Interviewer: Which surface does the binder cover? The target is pyrimidine/purine nucleoside phosphorylase from Pseudomonadota: MTEKALIEGVSVAKEANVYFGGKCVSHGITLADGSRKSVGVIMPATLTFTTGAPEVMEIVAGACSVRMGGEAEWRNFEAGQTFNVAGSSSFDIQVVGSPMHYVCHFG

The starting binder is a nanobody, numbered sequentially along its chain: QVQLVESGGGLVQVGGSLRLSCVVSGSIFSRFSIGWYRQAPGKRREMVADILSDGSTDYAGSVKGRFTISRDNAKKTSYLQMNNVKPEDTGVYYCRLMSMDGYWGQGTQVTVSS

Folding the sequences together gives this model.
């Protein structure tokens, strides 16, 4: 049996963040050192997110295509890969077929 | 850091109109994606309207045809035009940056009187 990857010792916000009518759902978590992340799922859809602070998106399961704000090209990502989004920017993200699971690292 | 400030709330009669504003301050992408939400007393916060960076919009069924969301990129401001308001529209209206961090404004009260 393959063990699943875990984030341990965190506080989990009980109320989910629900975006785009349920196409993206996440829970905020706070680590012992006070740092914040969110753990979420994006259902098959094309969505647009805006950034304030920089973000690192870690793909845990599934796959997606991402286009940074102001750029024309899409880049593909799958489980085990990450992508960075600059602060004060945006990105489009497309999930096809199966849900994509992620961890978003802030700051 | 990014901050959002709503304004334009107040008392409005049934069937009347009101325009809400959400000013975004701080370092942010000029074509920001933003949503408006509302919370009636004793209820959960619910989506009202979204406007995405490409200008596309979406509305909750309960407000479609009556409310219009718009954005002025130069002023970093989103507007929610509320027309033909109903008692059910009473609540605190919030804007939210459509970001993974989910920045919220403080809210502006809208009260629909008969």
């Amino acid at each position: 049996m393959t063990e699943k990857a875990l984030i341990e010792g965190v506080s989990v916000a009980k109320e989910a963040n629900v975006y785009f009518g349920g196409k993206c759902v996440s829970h905020g978590i706070t680590l012992a050192d006070g740092s914040r992340k969110s753990v979420g799922v994006i259902m098959p859809a094309t969505l647009t997110f805006t950034t304030g602070a920089p973000e690192v998106m870690e793909i845990v399961a599934g796959a997606c295509s991402v286009r940074m704000g102001g750029e024309a090209e899409w880049r593909n990502f799958e489980a085990g890969q990450t992508f960075n989004v600059a602060g004060s920017s945006s990105f489009d993200i497309q999930v096809v077929g199966s849900p994509m699971h992620y961890v978003c690292h802030f700051g | 850091q990014v901050q959002l400030v709503e304004s334009g709330g107040g008392l409005v009669q049934v069937g009347g109109s009101l325009r809400l504003s959400c000013v975004v301050s701080g370092s942010i992408f000029s074509r920001f994606s933003i949503g408006w939400y509302r919370q009636a007393p004793g209820k959960r916060r619910e989506m009202v309207a979204d406007i995405l960076s490409d200008g596309s919009t979406d509305y909750a069924g309960s407000v479609k045809g009556r409310f219009t969301i718009s954005r002025d990129n130069a002023k970093k401001t989103s507007y929610l035009q509320m027309n033909n308001v109903k008692p059910e529209d009473t609540g605190v209206y919030y804007c939210r940056l459509m970001s993974m961090d989910g920045y919220w404004g403080q809210g502006t009260q809208v009260t629909v009187s008969s």

Designer: It covers mostly strands, including the target's aromatic Y19 and F20, a threonine-rich stretch around T50, serines S88 to S90, and a largely hydrophobic patch containing F49, M57, Y102, C104 and F106. All structures and outcomes here are computed, so experiments might show something different. Each trial mutates the best design so far, called the template.

Interviewer: What do F32Y and S33N in CDR1 do?

Designer: They give a predicted loss. F32 grazes target T50, and S33 hydrogen-bonds to it through the backbone. Both side chains grow, which might crowd the strand, but the variant has no reliable pose to confirm that.

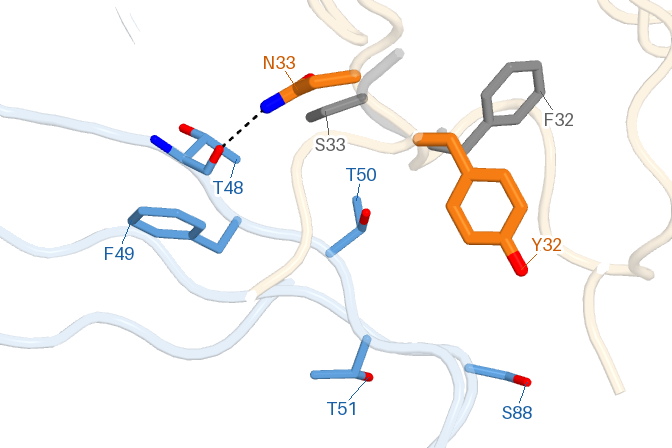
Binder mutations F32Y and S33N near target T48 and T50, with old side chains gray, new ones orange and target residues blue. Only one of the repeated predictions is pictured each time, with dashes for its possible hydrogen bonds; the description keeps to bonds found in a majority of the models.

Interviewer: And I28L, in the same loop?

Designer: It is a poorer predicted binder. I28 rests against target T50, while leucine cannot be placed confidently. Both are hydrophobic, so the position of the branch may matter.

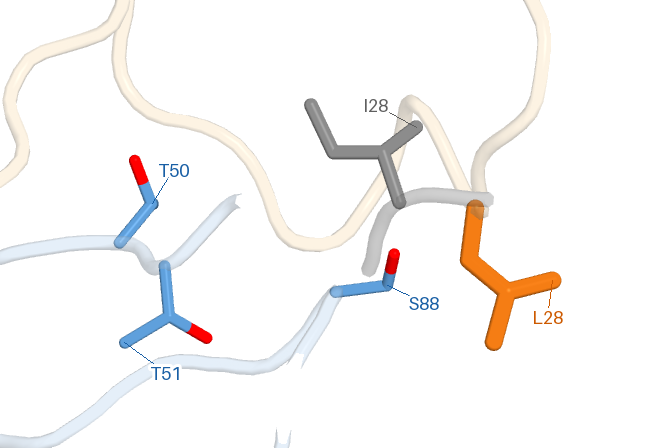
Binder mutation I28L with target T50, T51 and S88.

Interviewer: What about L97I in CDR3?

Designer: That is a predicted loss too. L97 also lies against target T50. Isoleucine branches closer to the backbone and might fit less well here, though its contacts are uncertain.

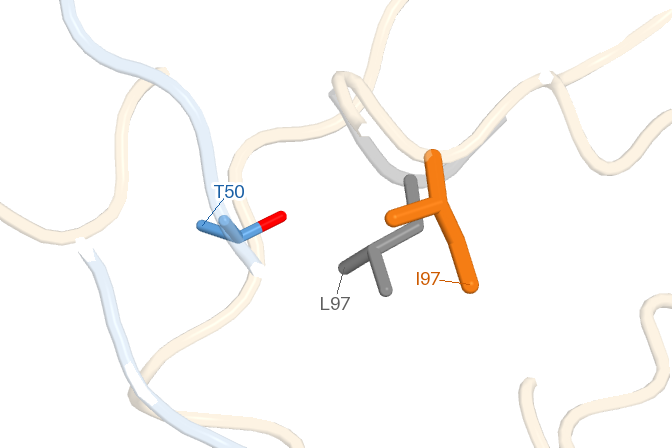
Binder mutation L97I beside target T50.

Interviewer: How do S27L and Y103F fare?

Designer: They make a poorer predicted binder. In CDR1, the S27 backbone hydrogen-bonds to target S88; in CDR3, Y103 brushes target G52 and A53. Each mutation removes a hydroxyl, but without a dependable pose the cause stays open.

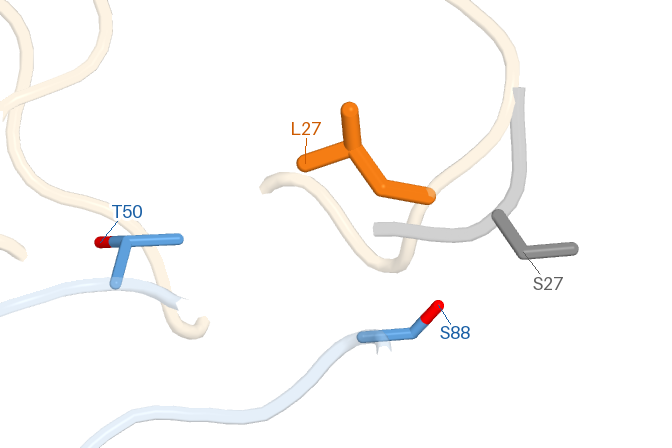
Binder mutation S27L, overlaid on the earlier pose, with target T50 and S88.

Interviewer: What happens with R31D and S33D?

Designer: A predicted loss, so the starting design remains the template. R31 has no steady target contact, while S33 has its backbone bond to target T50. The new pose is uncertain, but burying aspartate against that strand could be costly.

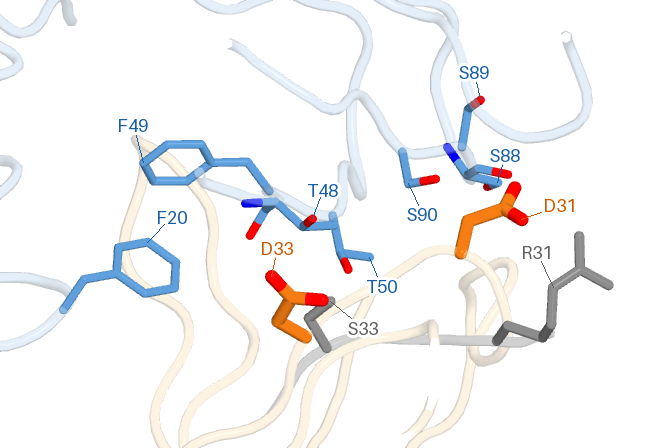
Binder mutations R31D and S33D, overlaid on the earlier pose, with target T48, T50 and S90.

Interviewer: And L52M with D101E?

Designer: This is a predicted gain, and both enter the template. In CDR2, M52 keeps leucine's contact with target F20 and adds target L47, plausibly because methionine is longer and more flexible. In CDR3, E101 retains aspartate's salt bridge to target R36 and its packing against target F106. Either mutation could be responsible.

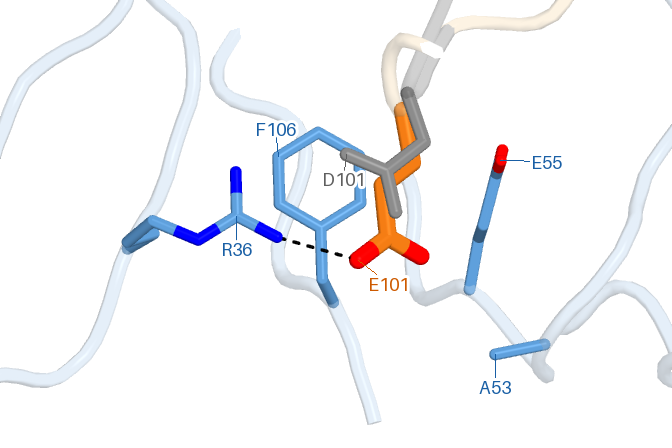
Binder mutation D101E with target R36, E55 and F106.

Interviewer: What does R31L do?

Designer: It causes a large predicted loss. R31 only skims target G70 in this template, and leucine has no trustworthy placement. So faint a contact does not explain the result.

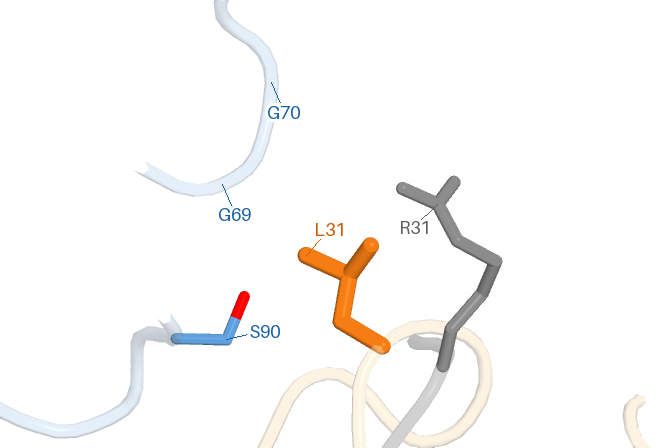
Binder mutation R31L near target G69, G70 and S90.

Interviewer: What about R31A with M100F?

Designer: The pair makes a better predicted binder and is carried forward. A31 lightly touches target T50 and S90 instead of G70. In CDR3, F100 occupies methionine's hydrophobic patch, giving up target F91 and adding target Y19 and C24. A ring may suit those aromatic surroundings, although this trial does not isolate it. Binder E101 also gains hydrogen bonds to the target backbone at G52 and A53, while binder S53 loses its packing against target T48.

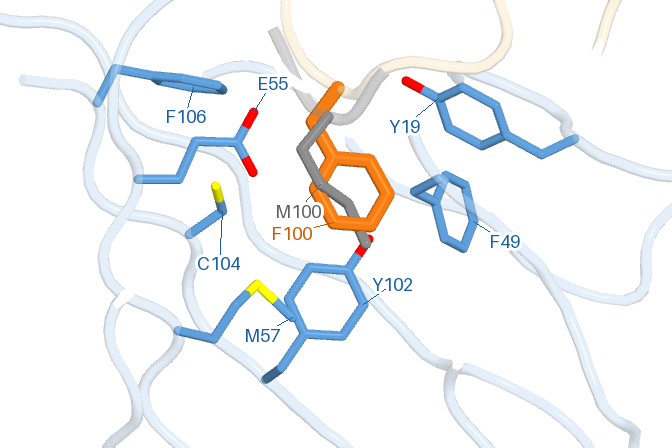
Binder mutation M100F among target Y19, F49, M57, Y102 and F106.

Interviewer: How does I28V fare?

Designer: It brings a predicted gain and joins the template. I28 by now only grazes target S88; valine grazes target T50 as well. Elsewhere, binder S33 and S53 settle against target T48, and S53 hydrogen-bonds to target S90. Valine is smaller but keeps the early branch that leucine lacks, which may help the loops seat.

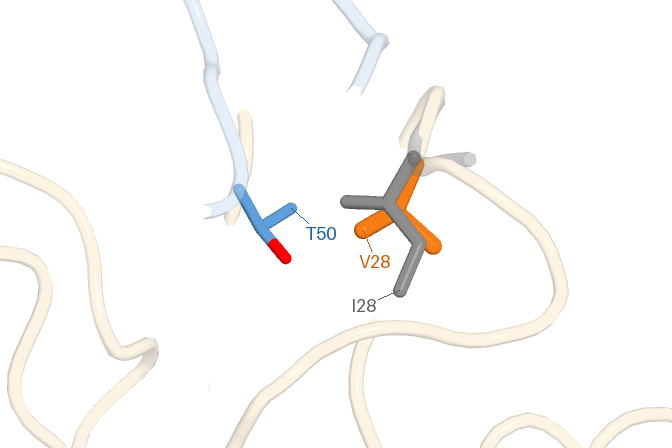
Binder mutation I28V beside target T50.

Interviewer: And F29G with S99T?

Designer: That is a much poorer predicted binder. F29 lies against target G69, S89 and S90, and the S99 backbone bonds to target Y19. No reliable pose emerges. Removing the ring is a plausible cause, but threonine may contribute.

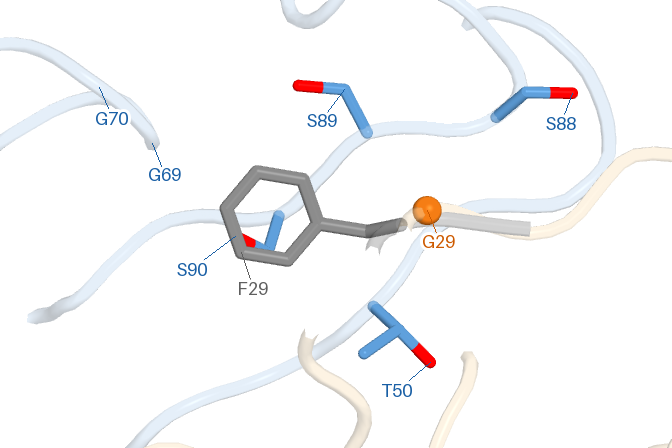
Binder mutation F29G with target G69, S89 and S90.

Interviewer: What comes of S53I and S99G?

Designer: A large predicted loss, with the new contacts unresolved. Isoleucine lacks the hydroxyl that S53 offers target S90 and adds bulk beside target T48. Glycine might also loosen CDR3 where S99 bonds to target Y19.

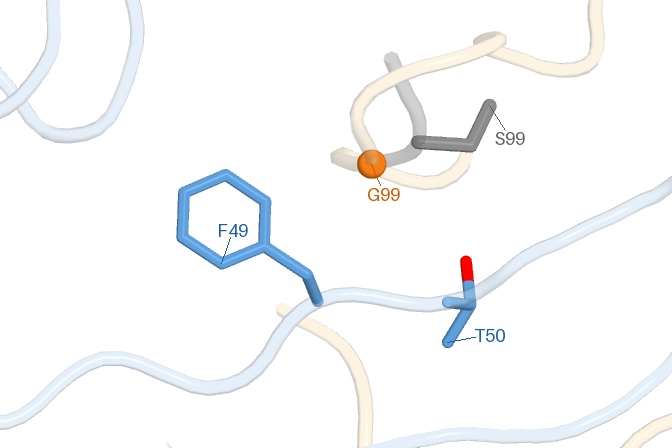
Binder mutation S99G near target F49 and T50.

Interviewer: What about S33A and S53G?

Designer: They yield a better predicted binder, the new template. A33 loses serine's hydrogen bond to the target T48 backbone, but still packs there and keeps its backbone bond to target T50. G53 trades serine's contacts with target T48 and S90 for a backbone hydrogen bond to T48. Together, the smaller residues may let both loops approach the strand more closely.

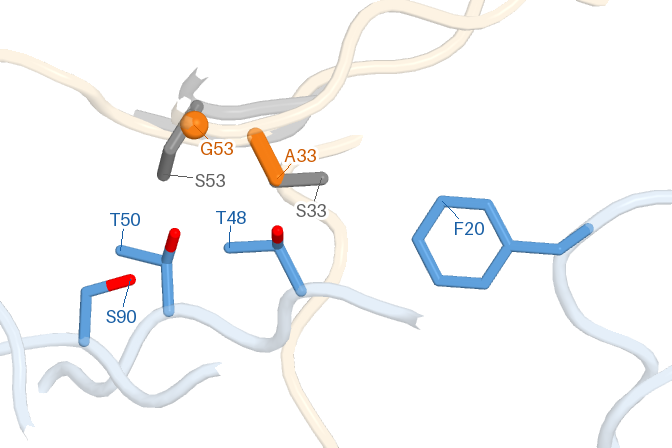
Binder mutations S33A and S53G with target T48, T50 and S90.

Interviewer: How do S99L and E101Q do?

Designer: The predicted loss is large. S99 just brushes target Y19 and T50, while E101 bonds to the target backbone at G52 and A53. Glutamine should ease repulsion from nearby target E55, yet may accept those bonds less strongly, and leucine may crowd the loop. The pose is too uncertain to decide.

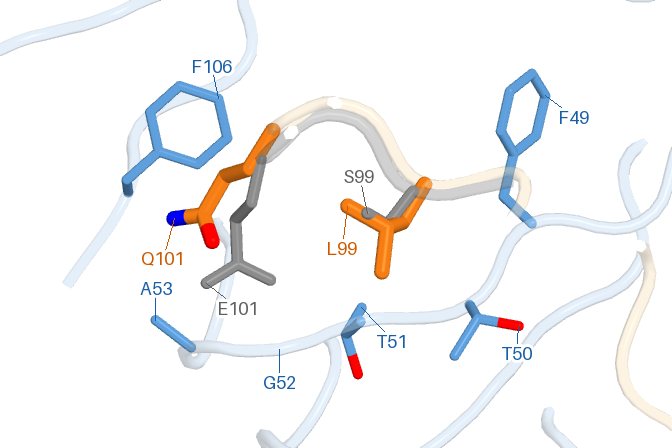
Binder mutations S99L and E101Q with target T50, G52, A53 and F106.

Interviewer: And M98I with F100M?

Designer: They make a far poorer predicted binder. I98 keeps the backbone pairing with target T50 and contact with target F20, but loses target Y19. M100 also leaves Y19, although it regains target E55 and F91. Binder E101 recovers its salt bridge to target R36, while binder F29, A33 and D50 lose packing against target G69, T48 and F20, respectively. Uncovering Y19 at both positions may be part of the cost.

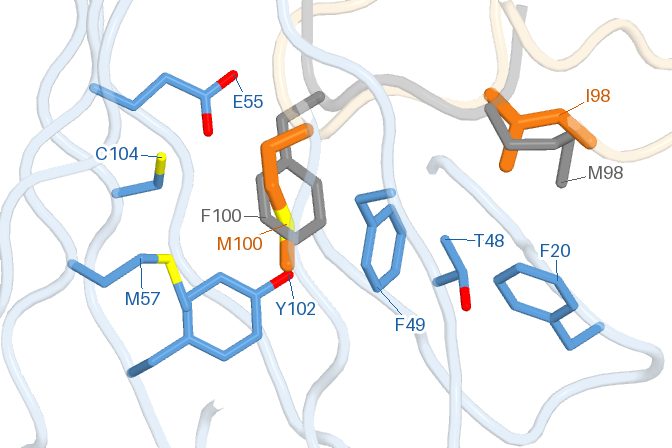
Binder mutations M98I and F100M with target F20, F49, M57 and Y102.

Interviewer: What do S99K and F100Y give?

Designer: A large predicted loss, without a dependable pose. Lysine puts a long, charged chain where serine hardly meets the target. Tyrosine adds a hydroxyl to the ring lodged among target F49, M57 and F106. Either could be hard to accommodate.

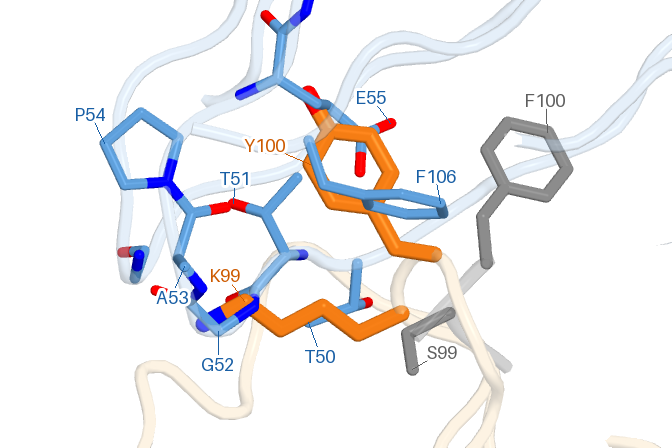
Binder mutations S99K and F100Y, overlaid on the earlier pose, with target T50, E55 and F106.

Interviewer: What about V28S and R96Y?

Designer: The result is a much poorer predicted binder. V28 touches target T50 and S88 only lightly, whereas R96 in CDR3 lies along target Y19 and hydrogen-bonds to the target V18 backbone. Tyrosine may not reproduce that combination, though neither new residue can be located reliably.

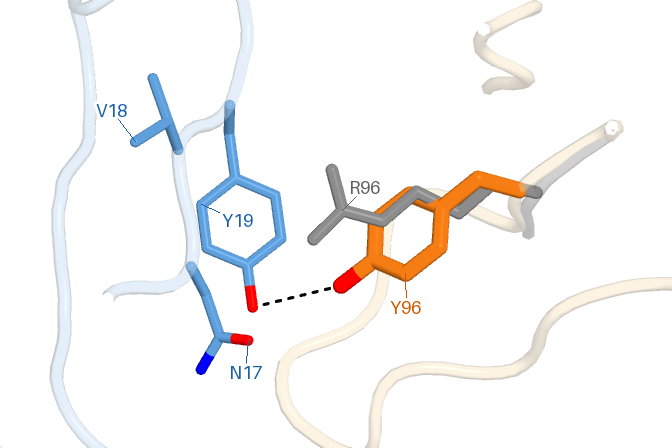
Binder mutation R96Y with target N17, V18 and Y19.

Interviewer: And D50S with S99L?

Designer: Another large predicted loss, with no clear pose. D50 in CDR2 rests against target F20, which serine might not reach. Leucine again replaces the small S99 near target Y19 and T50, suggesting limited room, but that position never changes alone.

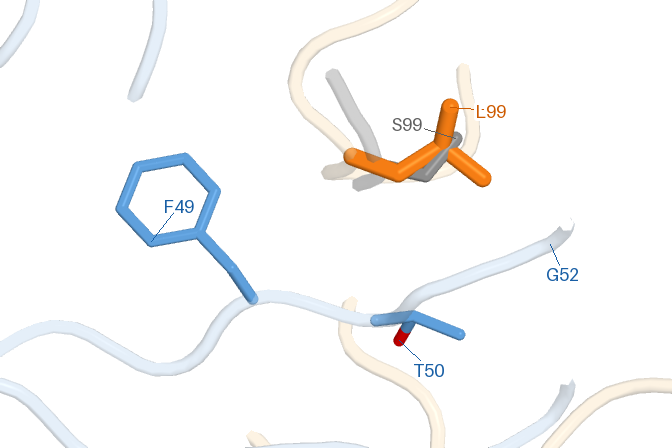
Binder mutation S99L near target F49, T50 and G52.

Interviewer: How do R96E and L97I fare?

Designer: They produce a far poorer predicted binder, whose contacts are uncertain. Glutamate cannot donate arginine's hydrogen bond to target V18 and offers less surface to target Y19. L97I, beside target T50, is unfavorable alone in the starting design, so both may contribute.

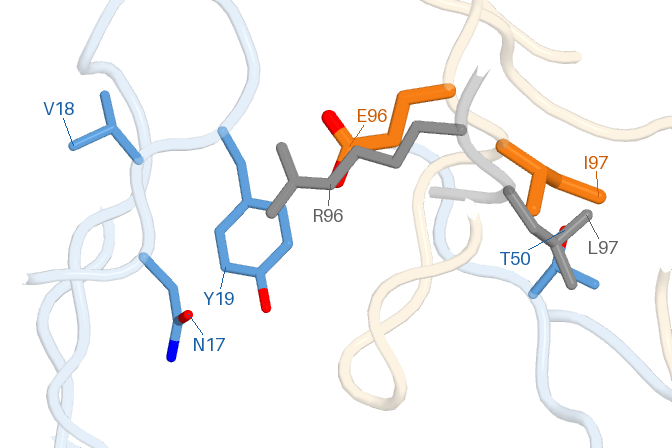
Binder mutations R96E and L97I with target V18, Y19 and T50.

Interviewer: Which design is best overall?

Designer: The template carrying I28V, R31A, S33A, L52M, S53G, M100F and D101E, a far better predicted binder than the start: QVQLVESGGGLVQVGGSLRLSCVVSGSVFSAFAIGWYRQAPGKRREMVADIMGDGSTDYAGSVKGRFTISRDNAKKTSYLQMNNVKPEDTGVYYCRLMSFEGYWGQGTQVTVSS

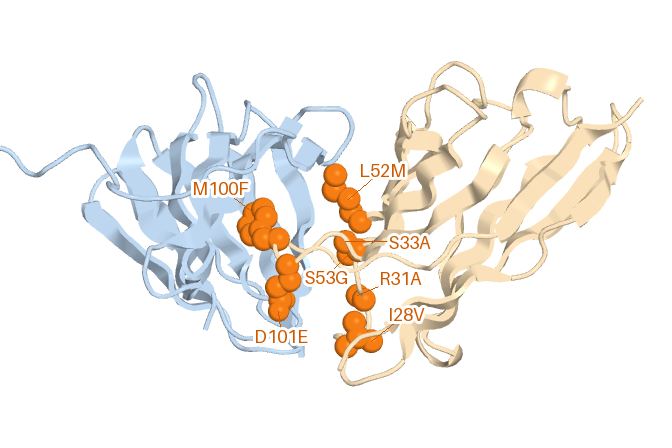
The final complex, with the target pale blue, the binder pale orange and side chains that differ from the start as orange spheres.

Interviewer: What does this target want from a binder?

Designer: The predictions favor an interface centered on CDR3. Binder F100 fills the hydrophobic patch, M98 covers target Y19 and F20 while pairing with the target T50 backbone, and L97 rests on that threonine. On either side, binder R96 and E101 use long, charged side chains to hydrogen-bond to the target backbone.

In the other loops, they favor aromatic F29 against the target's serines, flexible M52 against target F20 and L47, compact V28, and tiny A33 and G53 beside target T48.

They disfavor leucine at binder positions 28 and 31, and isoleucine at 97. More tentatively, since these mutations come in pairs, they argue against enlarging 33 or 53, removing the ring at 29, adding a hydroxyl at 100, or replacing R96, M98 or S99.